# Reading a nanobody interface on a Streptomyces DUF4232 protein

The starting design is a 126-residue nanobody (VHH) modelled against a DUF4232 domain-containing protein from Streptomyces, whose sequence here may cover just one domain.

Target: MAIEAGSVCTSLTDRRYEVSCGTTAFGDIRYNCTAGQRVRCPRTAAVTLRNVGRIPMAVIVVSGVREGDRRFAPPTALAPGSTVTLRPRPEGGYFFDILVRSVKPGHGVVKVLAVR

Starting nanobody: EVQLVESGGGLVQPGGSLRLSCAASGRTSSIAVMAWFRQAPGQEREFVAGIIWSVDYPLYADSVRGRFTNSRDNSKNTLYLQMNSLRAEDTAVYYCAAVGFGFFNLKNLLGRVDYWGQGTLVTVSS

Here is the predicted structure of the unmutated complex.
């Protein structure tokens, strides 16, 4: 299942456990690429999220230069009603996943507004 | 465990209205989305309408937008579906569904349903 505008990521945790807001078998949060494919797999450049819930959230980009080298960015705060645009580090690298967690008790709800 | 009990199905003429109810009981704190699906004979179950429970955020299939309105009574853990301007193609068994926390879009919501109700039959016929 590919992340797209309109996708929703929800969390029930009152702790710092993360919920993945992407699914990738082959190194990109959006594109399902099999090793040995005849053309370069497209890569996701950015994802824009909005916290549509009532509690503050933290979001973490998982990215890297190769599939086996997953790097976790420092958490980005995402307050209720706020929007953030997330990019892989480095730019042009793999955008593997987005992790979200609640930073205080309650139900976290994050909506994907755009994917590029 | 979560139990879901639907009610309100029946026979109605085209252009008529019905209101479905779904009462949830049990471990309802585990529910992120409550939704309605429907299934006509020979068809797959399809999403109709739902609510992201904690924020009262409505979701609708394009085929029912403007005709169906979902709502909730949080004090009774009850989801409602007001169906107006009913058509013959709305004839189906309507199922209440509960979906746990995680990642979804409407394309994959069916596969993420954790609990189903028994279904209530809606027949739209002249």
């Amino acid at each position: 299942m590919a992340i797209e505008a309109g996708s929703v990521c929800t969390s029930l945790t009152d702790r710092r456990y993360e919920v993945s807001c992407g699914t990738t078998a082959f190194g990109d949060i959006r594109y399902n690429c099999t090793a040995g494919q005849r053309v370069r797999c497209p890569r996701t450049a950015a994802v824009t999220l909005r916290n549509v819930g009532r509690i503050p959230m933290a979001v973490i980009v998982v990215s890297g230069v190769r599939e086996g080298d997953r790097r976790f960015a420092p958490p980005t705060a995402l307050a209720p009603g706020s929007t953030v645009t997330l990019r892989p580090r480095p730019e042009g690298g793999y955008f593997f996943d987005i992790l979200v967690r609640s930073v205080k008790p309650g139900h976290g709800v994050v909506k994907v507004l755009a994917v590029r | 465990e979560v139990q879901l009990v639907e009610s309100g199905g029946g026979l109605v003429q085209p252009g008529g209205s019905l209101r479905l109810s779904c009462a949830a009981s049990g471990r309802t704190s585990s529910i992120a989305v409550m939704a309605w699906f429907r299934q006509a004979p020979g068809q797959e179950r399809e999403f109709v309408a739902g609510i992201i429970w904690s924020v009262d955020y409505p979701l609708y299939a394009d085929s029912v937008r403007g005709r169906f309105t979902n709502s909730r009574d949080n004090s009774k853990n009850t989801l409602y579906l007001q169906m107006n301007s009913l058509r013959a193609e709305d004839t189906a068994v309507y199922y209440c569904a509960a979906v746990g926390f995680g990642f979804f879009n409407l394309k994959n919501l069916l596969g993420r349903v954790d609990y189903w109700g028994q279904g209530t039959l809606v027949t739209v016929s002249s």

Numbering runs sequentially along each chain, with no antibody scheme. All structures and effects on binding come from computation, and none has been measured.

The binder's CDR3 lies along a target strand, with G102 and F104 forming backbone hydrogen bonds to target T10 and V8. Binder F101 covers target T10, S11, L12 and H107, while F103 reaches target M1, I3, S7, C9, C21 and G22. Binder K107 forms a salt bridge with target E4. From CDR2, I52, S54, V55 and Y57 meet a patch that includes target V8, G53, H107, V109 and K111.

Every edit is to the binder, and each variant is compared with the template, the best design so far.

## 1. Y57F/G102D/F104Y

What happens when Y57F/G102D/F104Y is applied to the starting design?

The variant ranks worse, and no reliable pose emerges. F57 lacks the hydroxyl that probably bonded to target K111, while D102 and Y104 add polar groups at the strand pairing with target T10 and V8. Any of the three could be responsible.

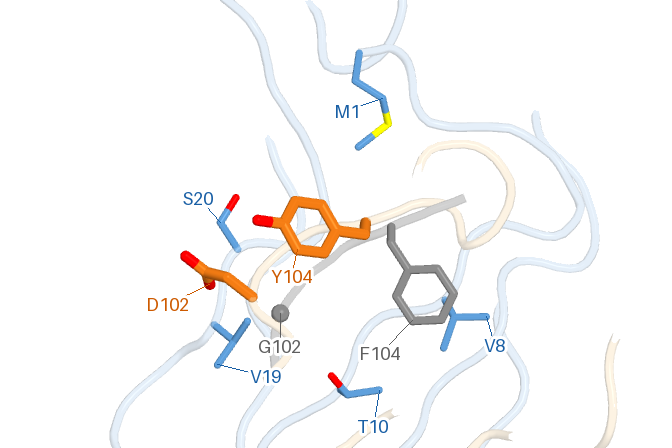
F104Y and G102D, laid onto the template's pose near target V8, T10 and V19, with old side chains gray, new ones orange and target residues blue. Each close-up shows one of several predicted models, with close polar atoms joined by dashes; only those that persist from model to model count as bonds in the text.

## 2. I52V/N105R

How does the design respond to I52V/N105R?

Predicted binding is reduced, and the binder's placement becomes uncertain. Binder I52 touched target V8 and V109, and N105 lay against target M1, E4 and S7. Valine may leave a gap, or arginine may be too long, but their effects cannot be separated.

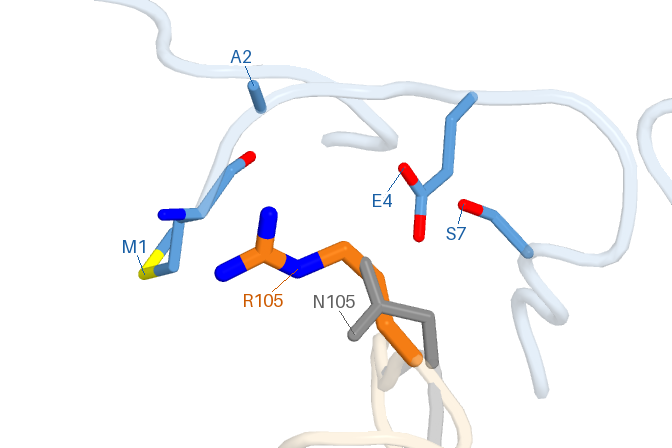
N105R beside target M1, E4 and S7.

## 3. K107H

What does K107H do in CDR3?

Predicted binding is essentially unchanged, so the template stays. The histidine still touches target E4 but loses lysine's salt bridge, suggesting that this charge pair contributes little.

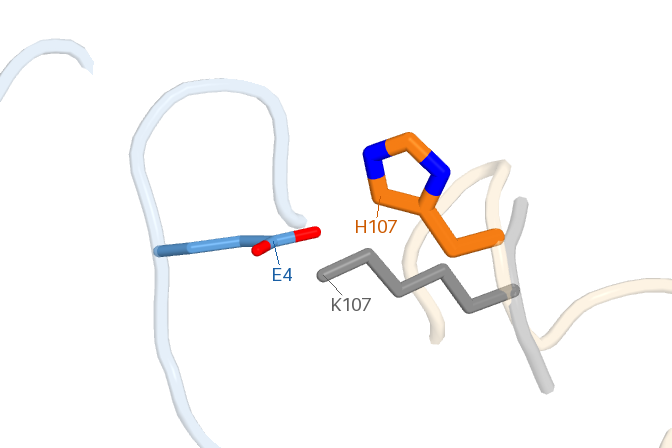
K107H next to target E4.

## 4. S54R

Where does S54R leave the design?

It ranks worse and cannot be placed with confidence. Binder S54 sat against target H107 and made a backbone hydrogen bond to target R54. A long, positive side chain may be crowded here or repelled by the target's arginine.

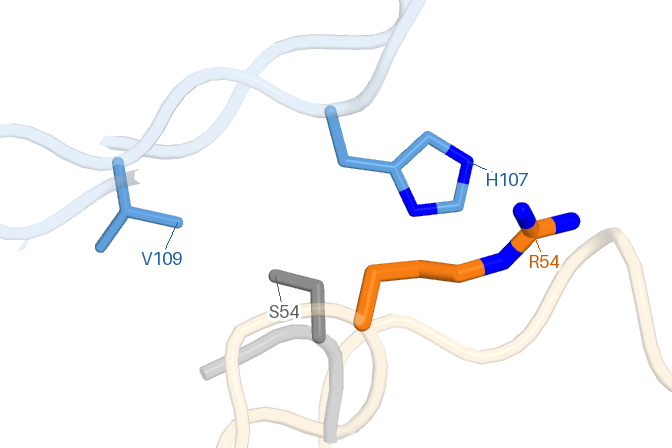
S54R near target H107 and V109.

## 5. S29Y/Y57S/F101I

What comes of S29Y/Y57S/F101I, with one edit in each CDR?

This variant is predicted to bind better and becomes the template. Where S29 only grazed target L12, Y29 rests against L12 and H107 and makes a backbone hydrogen bond to H107. Binder I101 keeps phenylalanine's partners, and F104 gains contact with target T10.

Binder S57 gives up target K111, and both the K107 salt bridge and N108's contact with target M1 disappear. The new CDR1 contacts plausibly outweigh these losses, though no edit is tested alone.

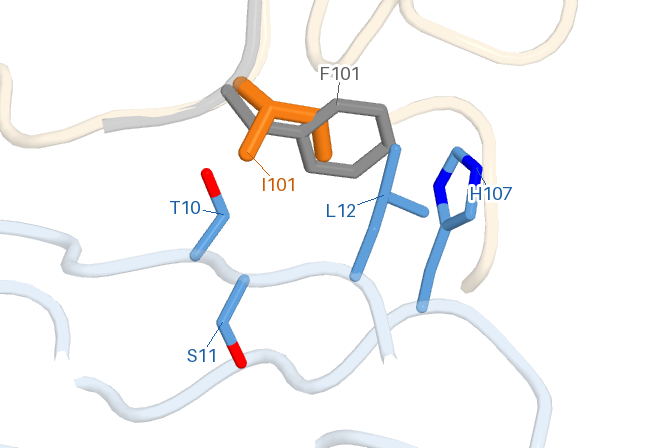
F101I among target T10, S11, L12 and H107.

## 6. V55L/G102T

How does the template fare with V55L/G102T?

It ranks far worse, with no dependable model of the complex. Binder V55 only brushed target V52, G53 and V109, whereas G102 was hydrogen-bonded to target T10. Threonine's branched side chain may obstruct that pairing, although leucine could also contribute.

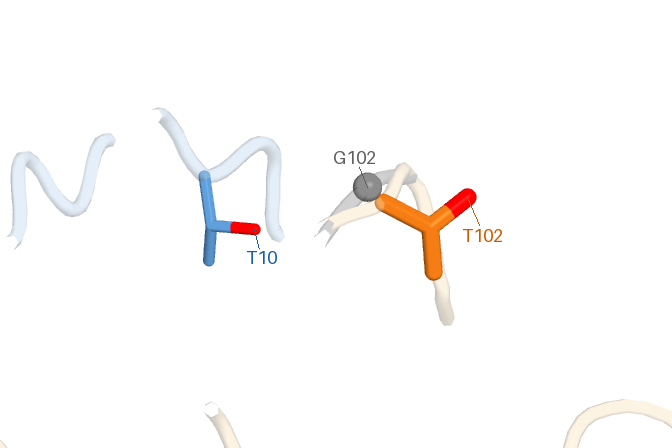
G102T beside target T10.

## 7. Y29W/S30G/I52F

What follows from Y29W/S30G/I52F?

Predicted binding is greatly reduced, and the pose is unresolved. Larger aromatics replace Y29, which met target L12 and H107, and I52, which met target V8. Glycine may also loosen CDR1 where S30 skimmed target L12. Crowding is plausible, but its source is unclear.

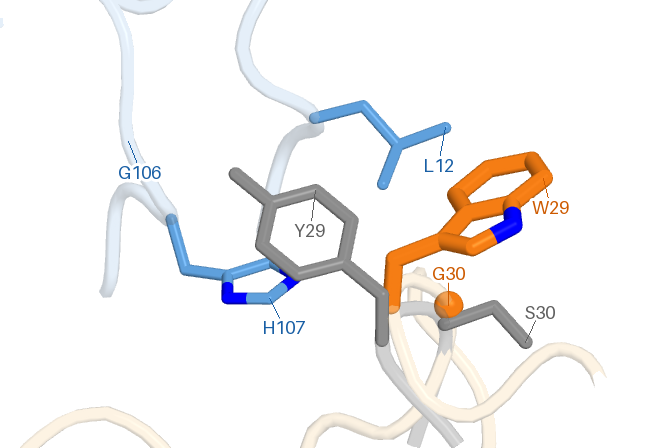
Y29W and S30G near target L12, G106 and H107.

## 8. Y29W/G102H

And if the edits are Y29W/G102H?

The variant is predicted to bind far worse, again without a trustworthy pose. Tryptophan may not fit tyrosine's place against target L12 and H107, and histidine puts a ring where glycine paired with target T10. Both variants carrying W29 have other edits, so its own cost is unknown.

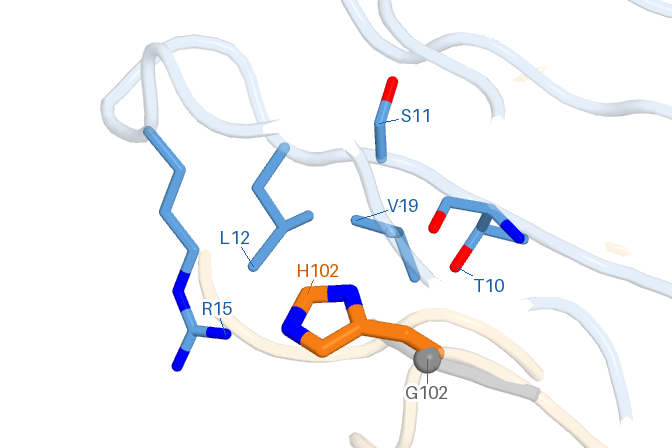
G102H near target T10, S11, L12, R15 and V19.

## 9. I31S/V55I

What is the effect of I31S/V55I?

Predicted binding is improved, and both edits enter the template. Binder S31 stays as marginal to target H107 as isoleucine was, but I55 settles against target V52, G53 and V109, which valine only brushed. Its extra carbon may fill this largely nonpolar patch, though S31 could also help.

Elsewhere, binder A32 gains target T10, and the bonds from binder S54 to target R54 and binder K107 to target E4 return. Binder I101 loses target H107, and F104 loses target T10.

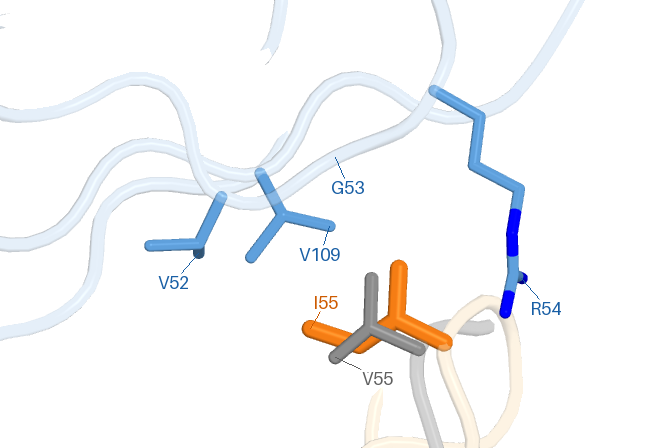
V55I with target V52, G53, R54 and V109.

## 10. I101V

What does I101V change?

The variant ranks about the same, and the template keeps isoleucine. Valine reaches the same target residues, T10, S11 and L12, so the smaller branched side chain seems sufficient.

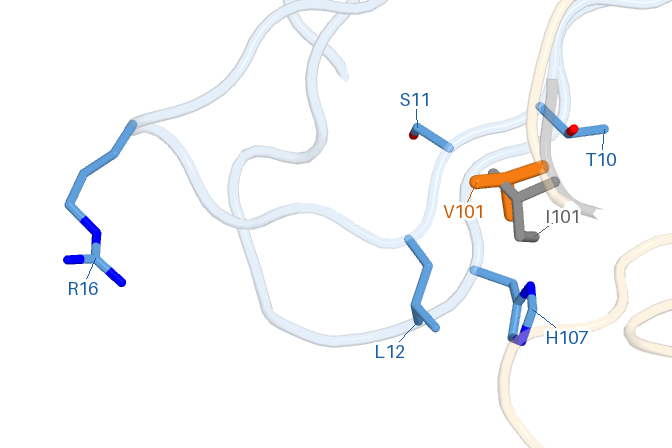
I101V by target T10, S11 and L12.

## 11. Y29A/I101A/F104L

How does Y29A/I101A/F104L compare with the template?

It ranks far worse. Binder A29 loses the hydrogen bond to target H107 and hardly reaches L12. Binder L104 keeps its backbone bond to target V8 but no longer nestles against it, while A101 retains isoleucine's partners.

Binder I55 also loses target G53, and F103 trades target C9 and G22 for T23, while K107 gains target M1. Removing two aromatic rings probably loosens the fit, but the loss cannot be assigned to one edit.

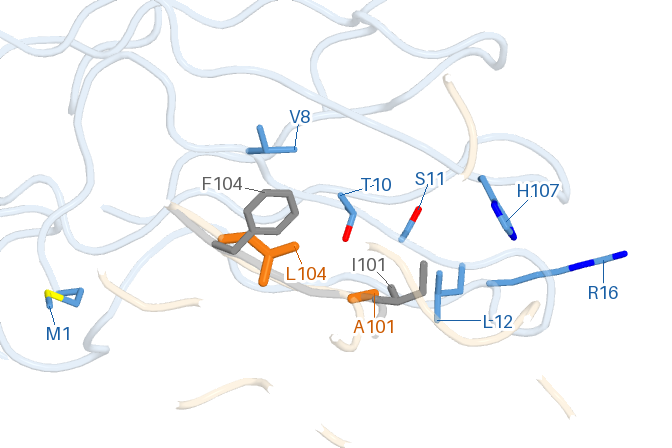
I101A and F104L near target V8, T10, S11 and L12.

## 12. G102A

What happens with G102A alone?

Predicted binding is sharply reduced, and no convincing pose remains. Glycine hydrogen-bonded to target T10 through its backbone, and alanine adds only a methyl group. The site probably has no room for a side chain, or needs a backbone shape that favors glycine. Either would fit the earlier variants with aspartate, threonine and histidine here.

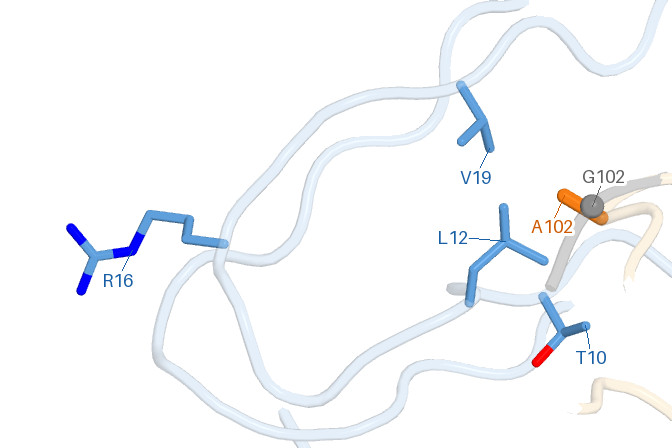
G102A near target T10, L12, R16 and V19.

## 13. S30Y

What does S30Y do in CDR1?

The variant ranks better and becomes the template. In the previous template, S30 hydrogen-bonded to target R15, whereas Y30 leans on target L12 beside binder Y29. Covering the leucine with a ring is apparently worth more than that polar bond.

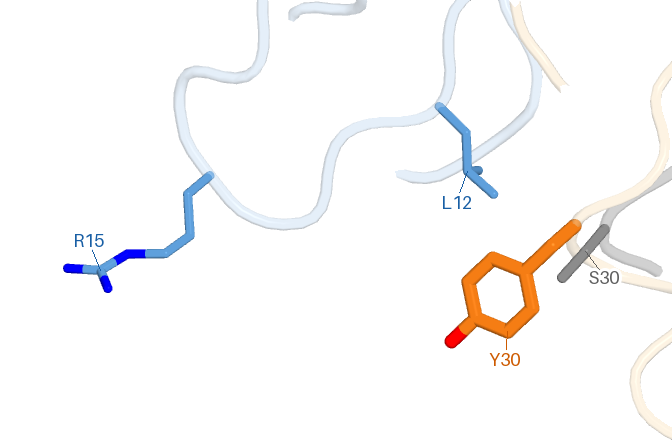
S30Y with target L12 and R15.

## 14. S57Y/F103L

What results from S57Y/F103L?

The design is predicted to bind worse. Binder S57 had no stable contact, and the restored tyrosine only grazes target K111. Binder L103 keeps target M1, C9 and C21 but loses I3, S7 and G22. Leucine's shorter reach is the likelier cause, although it is not tested alone.

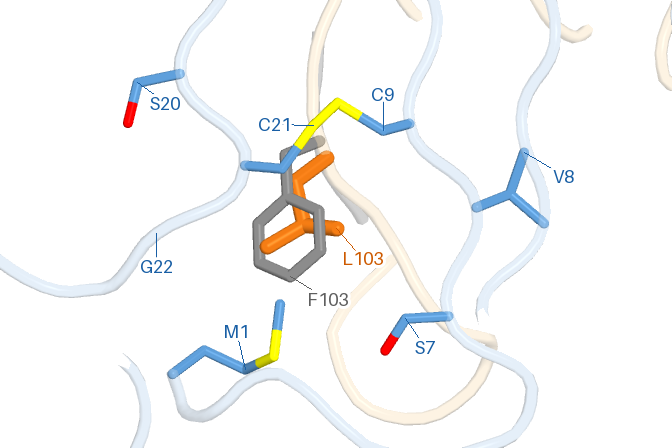
F103L among target M1, S7, C9, C21 and G22.

## 15. S57G/F104R/R112L

How does S57G/F104R/R112L turn out?

Predicted binding is much reduced, and the binder has no clear placement. Binder S57 and R112 had little contact to lose, with R112 just skimming target M1. Suspicion falls on R104, which brings a charge to where phenylalanine lay against nonpolar target V8, but the other edits could affect loop shape.

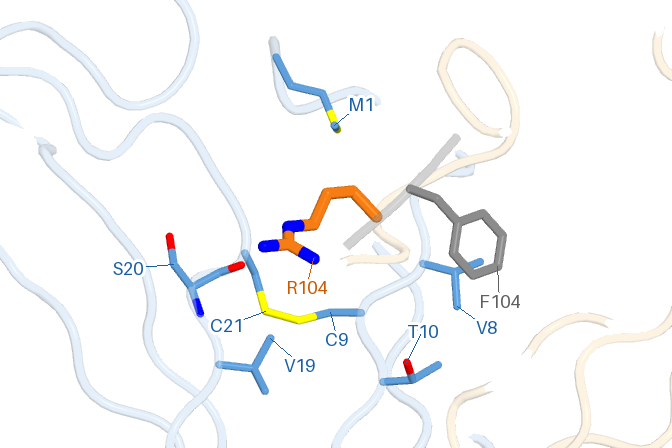
F104R, laid onto the template's pose near target V8, C9, T10 and V19.

## 16. G102I/F104Q/N105D

What is the outcome of G102I/F104Q/N105D?

The variant ranks far worse and yields no credible pose. It puts bulk opposite target T10, a polar amide by target V8 and a negative charge where N105 touched target S7. Given G102A, losing glycine may be enough to explain this.

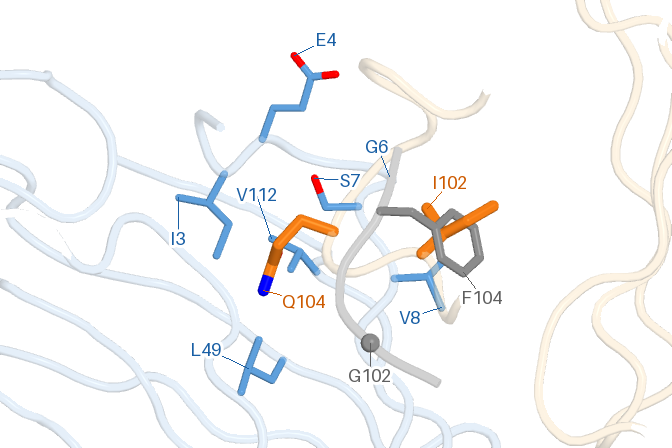
G102I and F104Q, laid onto the template's pose near target I3, E4, S7 and V8.

## The resulting design

The best design is variant 13, which carries S29Y/S30Y/I31S/V55I/Y57S/F101I. It is predicted to bind far better than the start, and its interface is modelled with confidence.

Final nanobody: EVQLVESGGGLVQPGGSLRLSCAASGRTYYSAVMAWFRQAPGQEREFVAGIIWSIDSPLYADSVRGRFTNSRDNSKNTLYLQMNSLRAEDTAVYYCAAVGIGFFNLKNLLGRVDYWGQGTLVTVSS

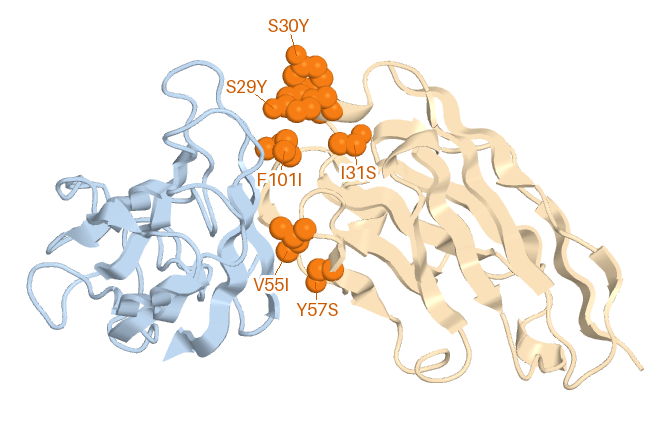
The final complex, with the target pale blue, the binder pale orange and side chains that differ from the start as orange spheres.

## What this target wants from a binder

The predictions favor a CDR3 that pairs backbone to backbone with target V8 and T10. Glycine at binder position 102 is the clearest requirement, since even alanine is costly. Phenylalanine appears to suit 103, spanning the surface around target C9 and C21, and 104, against target V8, though replacements at both came only with other edits.

Around this core, the models favor nonpolar coverage. Tyrosines at binder 29 and 30 cover target L12, with Y29 also engaging target H107. Isoleucines at binder 52 and 55 flank target V109, and either isoleucine or valine serves at binder 101. The bonds to target E4, R15 and K111 appear dispensable.

The predictions argue against any side chain at binder 102 and against arginine at 54. More tentatively, they discourage shrinking the aromatics at 29, 103 and 104, or placing polar or charged groups at 104.